A site that mixes greasy and charged side chains poses a chemical problem: a binder must cover the former without burying the latter unpaired. The target here, small ribosomal subunit protein bS16 from the Bacteroidota/Chlorobiota group, presented such a surface across strands, loops and helical turns.

Target sequence: MSVKLRMRRMGRKKIPVFSIVATDSRNARDGRYIEDLGRYYPLEQPATVQVDEERVLYWLENGAQPSDTVRSLISKRGLMLHHHLKKKGKSPEQIAEAVDEHIQRLEEKGEDIKMTAEMRRAQAIEEERERAAELEEQRRKEEEERRKAEEEAKAKAEAEAKAAEEKAAAEAEEDADESDTADADAAEVEAADDADAAEATDEDAADESDDTPKSDA

Starting 92-residue minibinder: GEEEDYEILMFWYEQLKEKFRREIRAIRAQGIEDPEELEERMEEAAKFYYDLFSEMMEAFFEAGEGYSEEFYEMAEELKERFGRELQEIIRQ

In silico complex, binder last:
Amino acid sequence: MSVKLRMRRMGRKKIPVFSIVATDSRNARDGRYIEDLGRYYPLEQPATVQVDEERVLYWLENGAQPSDTVRSLISKRGLMLHHHLKKKGKSPEQIAEAVDEHIQRLEEKGEDIKMTAEMRRAQAIEEERERAAELEEQRRKEEEERRKAEEEAKAKAEAEAKAAEEKAAAEAEEDADESDTADADAAEVEAADDADAAEATDEDAADESDDTPKSDA
Amino acid sequence: GEEEDYEILMFWYEQLKEKFRREIRAIRAQGIEDPEELEERMEEAAKFYYDLFSEMMEAFFEAGEGYSEEFYEMAEELKERFGRELQEIIRQ
Repeated sequence: MSVKLRMRRMGRKKIPVFSIVATDSRNARDGRYIEDLGRYYPLEQPATVQVDEERVLYWLENGAQPSDTVRSLISKRGLMLHHHLKKKGKSPEQIAEAVDEHIQRLEEKGEDIKMTAEMRRAQAIEEERERAAELEEQRRKEEEERRKAEEEAKAKAEAEAKAAEEKAAAEAEEDADESDTADADAAEVEAADDADAAEATDEDAADESDDTPKSDA
Repeated sequence: GEEEDYEILMFWYEQLKEKFRREIRAIRAQGIEDPEELEERMEEAAKFYYDLFSEMMEAFFEAGEGYSEEFYEMAEELKERFGRELQEIIRQ
């Protein structure tokens, strides 16, 4: 039986996740596989490789040929070195020591890259947190502005209704009594004096809410 | 088919490019005063993302049933374009 170790795509569209499988070399590439050996998640930081090392070594011992990509991934885990030394008849203790040294050398060599990757990950997380916080603050600010605008519109509508009611009452008295109307109009509206300030303020510590604008216009 | 698979590669291209842009912004925001150190950090990031896209592409081909020679040529051109865009982002 001629066995290859190769990648298969996972079934999700546009998600770059691969399985690592042992397959009969006579099978089509997308055909049946013999055993699922693990997963490769290239977009995780650091890229994550999950493999069943004992099963990978089993297949290597039985003459399985890893594809170039699988070879690269398992070599970083020391599995190619492990297999090579076992073929040379080294003891398990000698193999474990050599693999540990190999992995340590790879970690030292990639320490700048690892540190850069950790910094990237930390910064991406922080940037995402900042974006989420900005979006939440912006949403909260928009909600507050909308609430204030609703309150102002409601207050304005109430003031207009009240003014109309007072005007109607004044007209009813005028019918009974024949008085001058002009003076009253000027007084009513401005009980408010309006607005620029501060009626609904202030509980909070910020000047800005006051400024905002009442916005007017 | 090959058209759909190329669209998947283009989607990964754009995702990695956006991740790279975010990382470059983060590197620039660190306030590194030495311009040589700043450039080195950005070049390391570019190498990381280029190698990642290349590895994802190789895994994609190994998992597939084989593609026309034209498709492999288009994908290689896409990888080279990716590398050039990463360099353009650094130099902005």

All structures and binding changes were computed, not measured in the laboratory. Each design mutated the current lead, initially the starting binder, and was compared with it.

## Design 1: Ala45 and Gly64

This design put serine in place of Ala45, which had no steady target contact, and leucine in place of Gly64, a loop residue grazing the target's Arg29. Predicted affinity turned out lower, and both mutations were dropped. No reliable pose emerged. The loop may have needed glycine's flexibility, but neither mutation was tested alone.

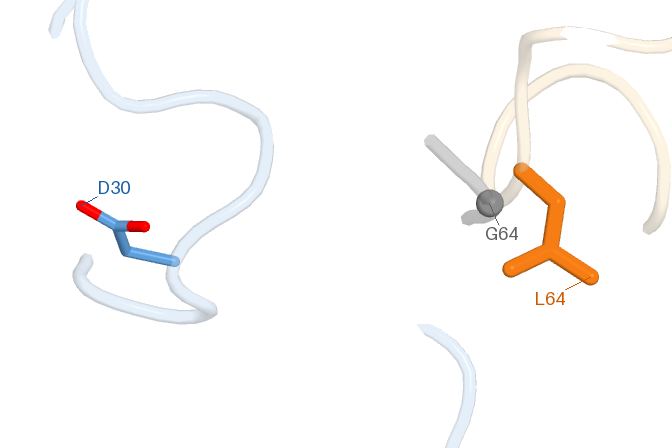
Leucine (orange) in place of Gly64 (gray), with the target's Asp30 (blue). Throughout, dashed lines are the polar contacts of just the one model drawn; the discussion ignores those that don't recur across predictions.

## Design 2: Glu4

Aspartate went in place of Glu4, a first-helix residue salt-bridged to the target's Lys13. In the model, the binder appeared no better or worse at binding, and Glu4 stayed. The shorter side chain lost the bridge, while the binder's Phe48 gained contact with target Ile113. The bridge was probably worth little, as is common for exposed ion pairs.

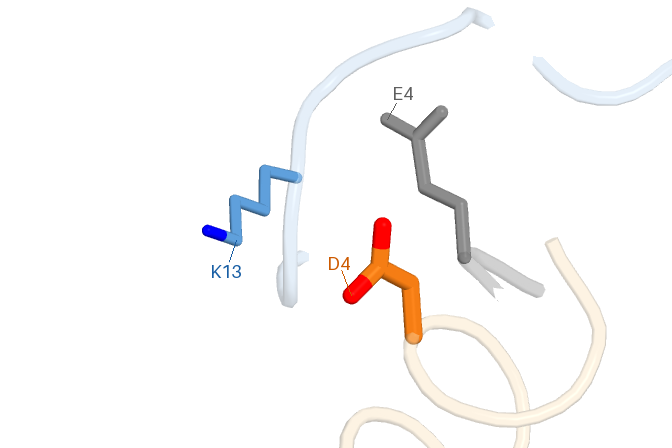
Aspartate in place of Glu4, with the target's Lys13.

## Design 3: Glu55

Asparagine was put in place of Glu55, which lay in the second helix, resting against and hydrogen-bonding to the target's Tyr40. For predicted binding, the mutation was inconsequential, and it was not kept. Asn55 only brushed that tyrosine, suggesting that the hydrogen bond was dispensable.

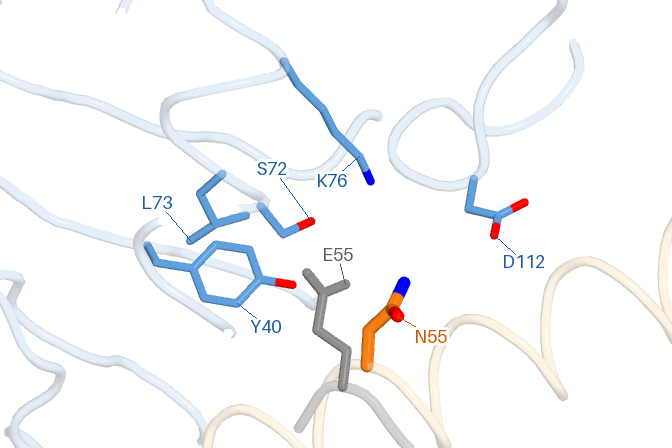
Asparagine in place of Glu55, with target residues including Tyr40, Ser72 and Leu73.

## Design 4: Glu65

Aspartate went in place of Glu65, a loop residue lying against the target's like-charged Asp30. Computed affinity was essentially unchanged, so the current lead stood. The pose shifted and the binder's Phe48 met target Ile113, but the two acids remained close, presumably preserving any repulsion.

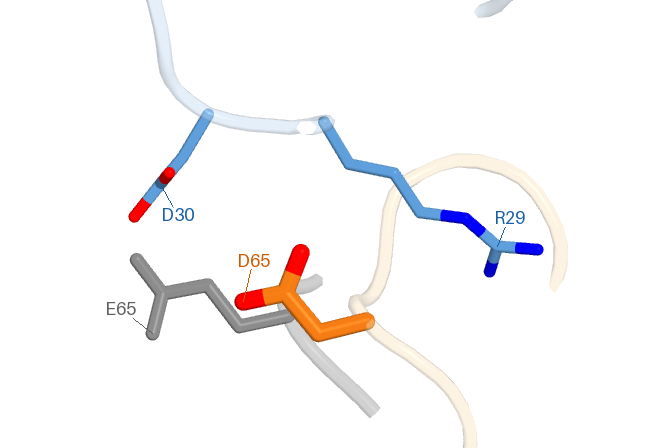
Aspartate in place of Glu65, with the target's Arg29 and Asp30.

## Design 5: Arg25

This design carried methionine in place of Arg25, a first-helix residue without a steady target partner. The modelled binder seemed to bind about as well as before, and Arg25 stayed. Methionine found no partner either, so the position probably lay outside the working interface.

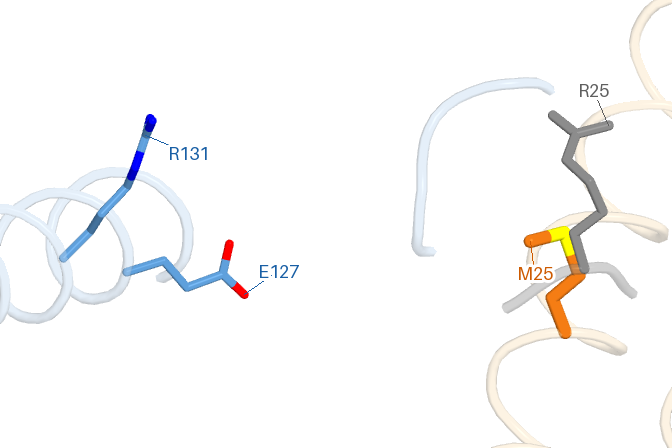
Methionine in place of Arg25, with the target's Glu127 and Arg131.

## Design 6: Glu23

Arginine in place of Glu23 reversed a first-helix charge that had no lasting target contact. The mutation made little difference to predicted binding and was left behind. Arg23 skimmed the target's Ile113, Met115, Met119 and Gln123, probably too lightly to bury useful surface.

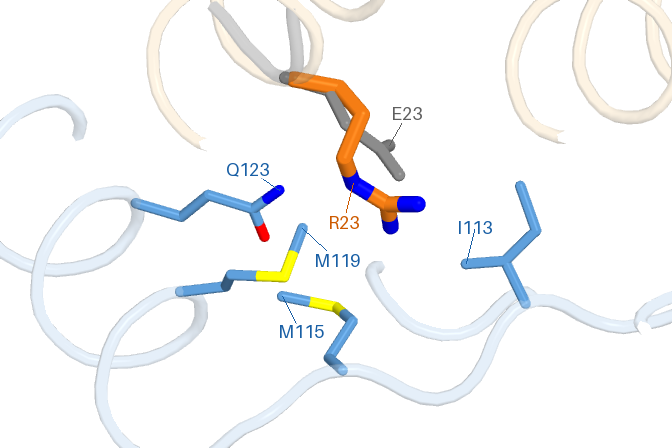
Arginine in place of Glu23, with target Ile113, Met115, Met119 and Gln123, the old binder overlaid on the new pose.

## Design 7: Glu65

Phenylalanine in place of Glu65 exchanged the acid beside the target's Asp30 for an aromatic ring. Predicted affinity fell, and the mutation was rejected. With no dependable pose, contacts could not explain the loss. Since aspartate had been tolerated, this loop position may have preferred a water-friendly side chain.

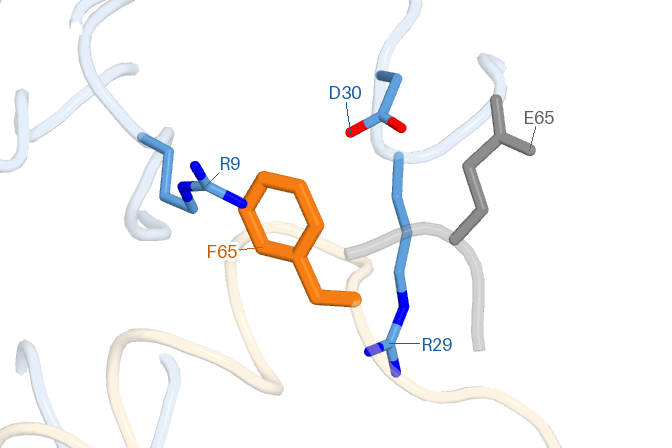
Phenylalanine in place of Glu65, overlaid on the earlier pose, with target Arg9, Arg29 and Asp30.

## Design 8: Phe11

Tyrosine went in place of Phe11, a first-helix residue resting on the target's Lys14. In the model, binding appeared neither stronger nor weaker, and the current lead remained. The pose shifted and the binder's Glu4 settled against target Lys13. Tyr11 kept the ring's contact with target Lys14, so its hydroxyl apparently added little.

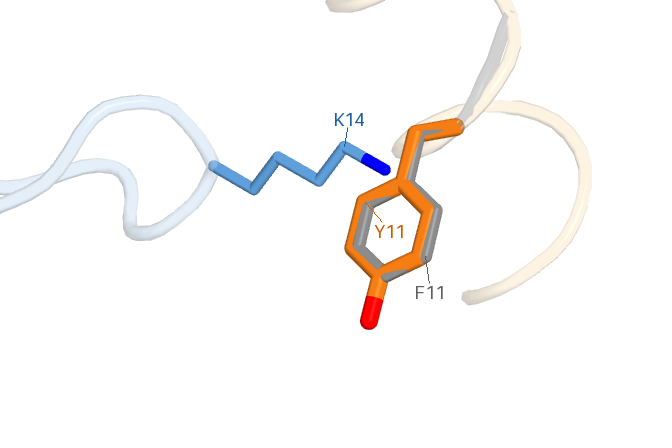
Tyrosine in place of Phe11, with target Lys14, the old binder overlaid on the new pose.

## Design 9: Phe48 and Ala59

The second helix received histidine in place of Phe48, which had no steady contact in the current lead, and aspartate in place of Ala59, which touched the target's Phe18. The pair was harmful to predicted binding and was discarded. No trustworthy pose resulted. Stripping water from a carboxylate beside an aromatic ring was a plausible cost, although histidine may have contributed.

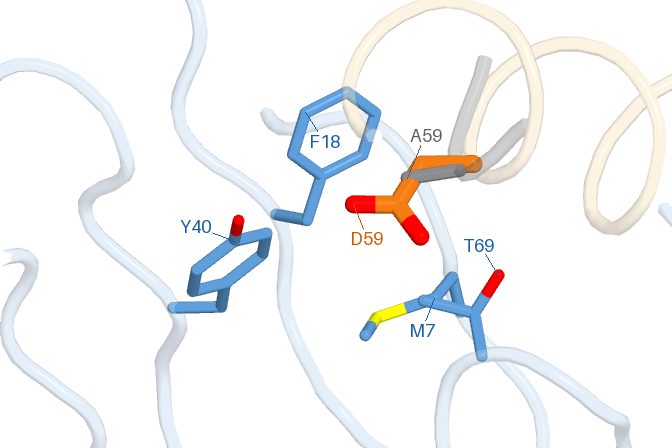
Aspartate in place of Ala59, overlaid on the earlier pose, with target Met7, Phe18, Tyr40 and Thr69.

## Design 10: Glu58

Lysine went in place of Glu58, a second-helix residue grazing the target's Thr69. Predicted affinity turned out higher, and this design became the current lead. Lys58 still only grazed that threonine, but the pose shifted. The binder's Glu62 gained a hydrogen bond to the backbone of target Asp68, approaching its negative side chain, while the binder's Leu52 left target Pro42. Reversing a nearby charge may have made that approach easier.

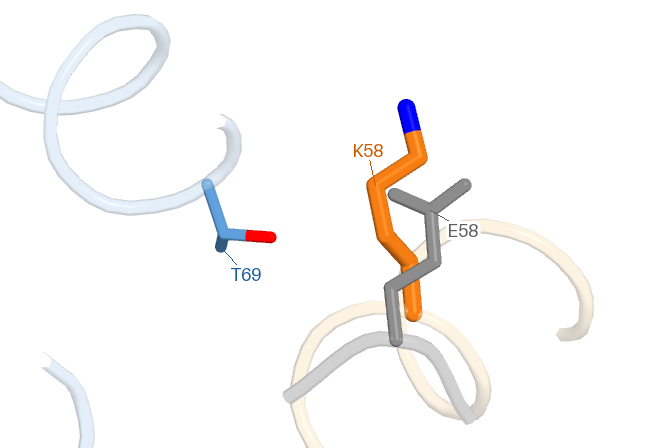
Lysine in place of Glu58, with the target's Thr69.

## Design 11: Phe11 and Glu55

This design combined tyrosine in place of Phe11, which lay on the target's Lys14, with phenylalanine in place of Glu55, which by now had no steady contact. In the model, the pair left the binder far better at binding, and both mutations entered the current lead.

Tyr11 retained the old contact, while Phe55 nestled against the target's Tyr40, Thr69, Ser72 and Leu73. The binder's Lys58 now pressed on target Asp68 and Thr69, salt-bridging the aspartate, although the binder's Ala63 left target Phe18. Covering a largely nonpolar patch with a ring was the likely benefit, since Tyr11 alone had been neutral earlier, but Phe55 was never tested separately.

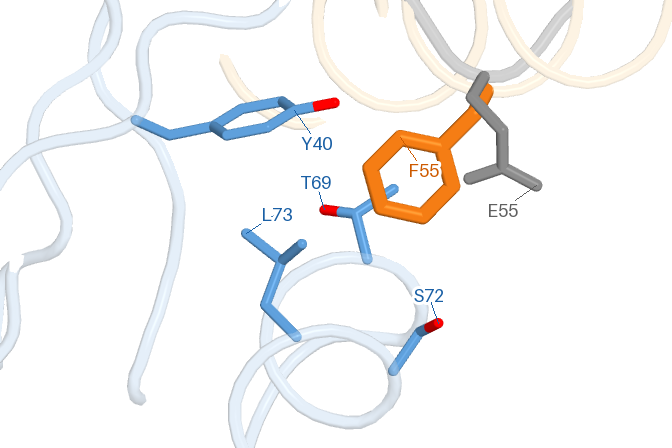
Phenylalanine in place of Glu55, with the target's Tyr40, Thr69, Ser72 and Leu73.

## Design 12: Phe60 and Glu62

Glutamate went in place of Phe60, which leaned on the target's Arg9, and isoleucine in place of Glu62, which hydrogen-bonded to target Ser67 and Thr69 and the backbone of Asp68 and Thr69. The pair was very harmful to predicted binding and was dropped. The binder could not be placed reliably. Isoleucine's side chain cannot form those hydrogen bonds, a likely penalty, though losing the ring may also have mattered.

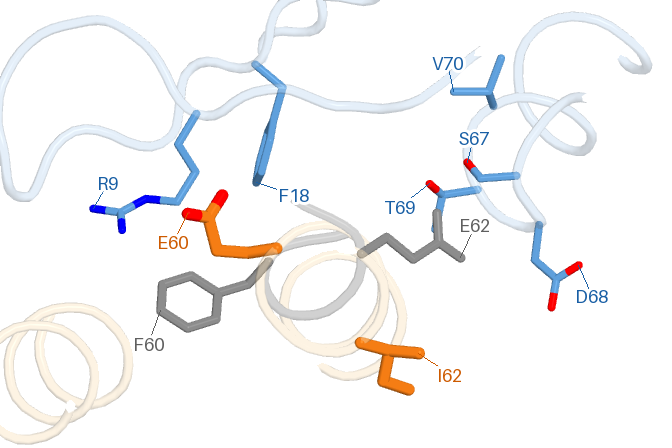
Isoleucine in place of Glu62 and glutamate in place of Phe60, overlaid on the earlier pose, with target residues including Arg9, Ser67, Asp68 and Thr69.

## Design 13: Met56 and Ala63

Leucine went in place of Met56, which touched the target's Pro16, Pro42 and Leu43, and glutamate in place of Ala63, which touched target Met7 and Arg8. Computed affinity came out lower, and neither mutation was kept. Glu63 gained a salt bridge and a backbone hydrogen bond with target Arg9, but Leu56 reached only target Pro42. The binder's Trp12 and Phe55 also gained contacts, while its Ala59 left target Met7. Losing methionine's flexible reach may have outweighed the gains, though the two effects were not separated.

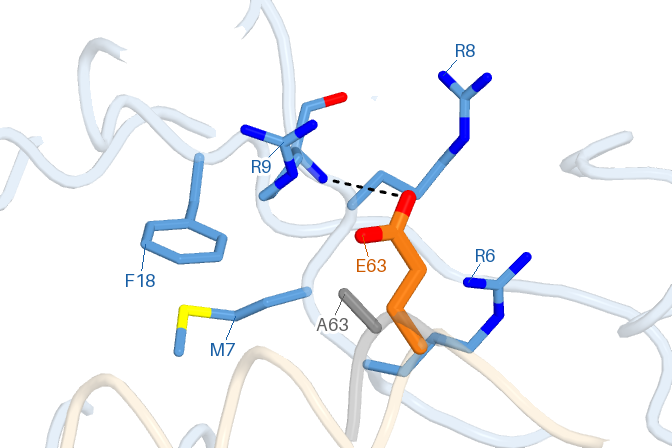
Glutamate in place of Ala63, with target residues including Met7, Arg8 and Arg9.

## Design 14: Glu65

Arginine went in place of Glu65, which now only brushed the target's Arg29. The modelled binder appeared no better or worse at binding, so Glu65 stayed. Arg65 lay against target Asp30 and formed a salt bridge, whose value was perhaps offset by competition from water.

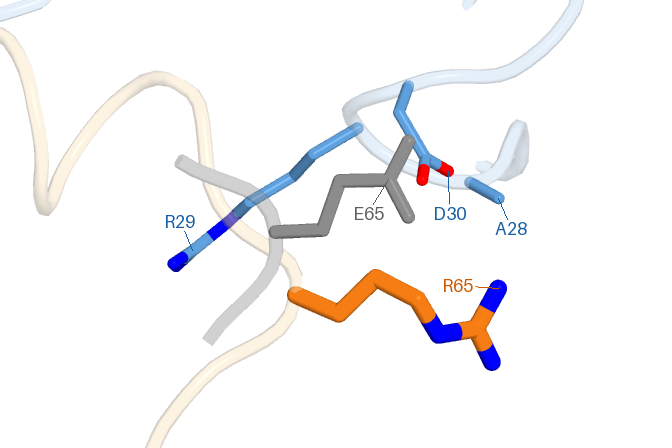
Arginine in place of Glu65, with the target's Ala28, Arg29 and Asp30.

## Design 15: Ile8 and Phe48

This design put asparagine in place of Ile8, a first-helix residue against the target's Lys13 and Lys14, and leucine in place of Phe48, which lacked a steady partner. The pair was inconsequential for predicted binding and was not retained. Asn8 made only glancing contacts, whereas Leu48 met target Glu111 and Ile113, the latter also touching the binder's Tyr49 and Leu52. Loss and gain may have cancelled, or both may have been small.

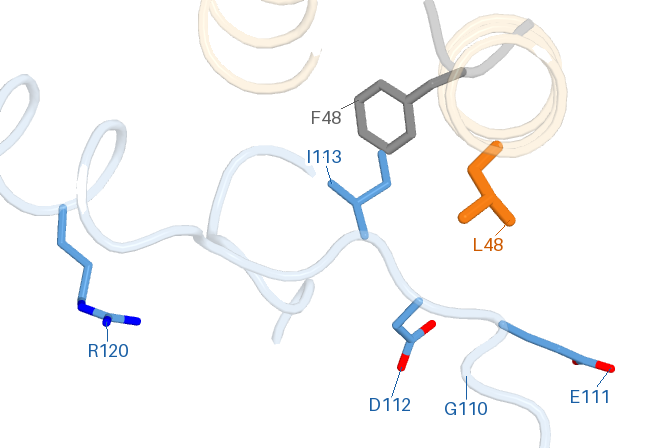
Leucine in place of Phe48, with target residues including Glu111 and Ile113.

## Design 16: Glu4 and Ala59

Leucine went in place of Glu4, which rested on the target's Lys13, and arginine in place of Ala59, which sat against target Met7, Phe18 and Thr69. Predicted affinity turned out far lower, and the pair was rejected. No credible pose was found. A long, charged side chain probably fitted poorly in alanine's niche, consistent with the aspartate design, although neither mutation at position 59 was made alone.

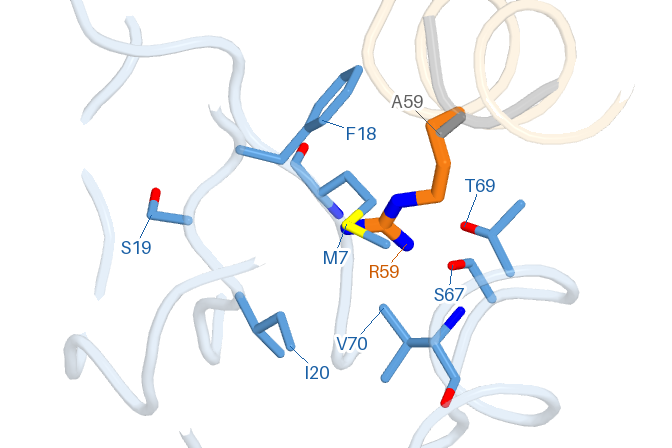
Arginine in place of Ala59, overlaid on the earlier pose, with target residues including Met7, Phe18 and Thr69.

The best design overall was design 11, predicted to bind far better than the start. It carried tyrosine in place of Phe11, phenylalanine in place of Glu55 and lysine in place of Glu58.

Final sequence: GEEEDYEILMYWYEQLKEKFRREIRAIRAQGIEDPEELEERMEEAAKFYYDLFSFMMKAFFEAGEGYSEEFYEMAEELKERFGRELQEIIRQ

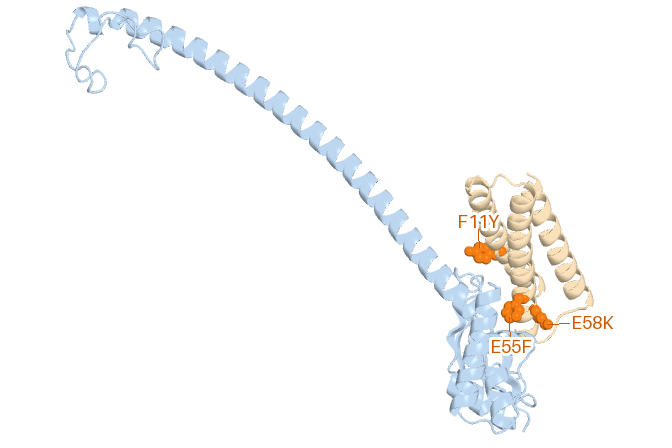
The final complex, with the target pale blue, the binder pale orange and side chains differing from the start as orange spheres.

The predictions favored an interface built around the binder's second helix: an aromatic ring at 55 against target Tyr40 and Leu73, a positive charge at 58 beside target Asp68, and a hydrogen-bond acceptor at 62 facing target Ser67 through Thr69. They also favored keeping flexible methionine at 56, a ring at 60 and small nonpolar residues at 59 and 63. Apart from lysine at 58, these preferences were inferred from paired mutations. On the first helix, either phenylalanine or tyrosine served at 11, while Trp12, never varied, covered target Pro16 and Phe18.

The predictions argued against charge at 59, an aromatic ring at 65 and, tentatively, bulk at 64. Making or breaking peripheral salt bridges changed little; modelled binding seemed to depend more on close packing and matched polar groups at the center of the site.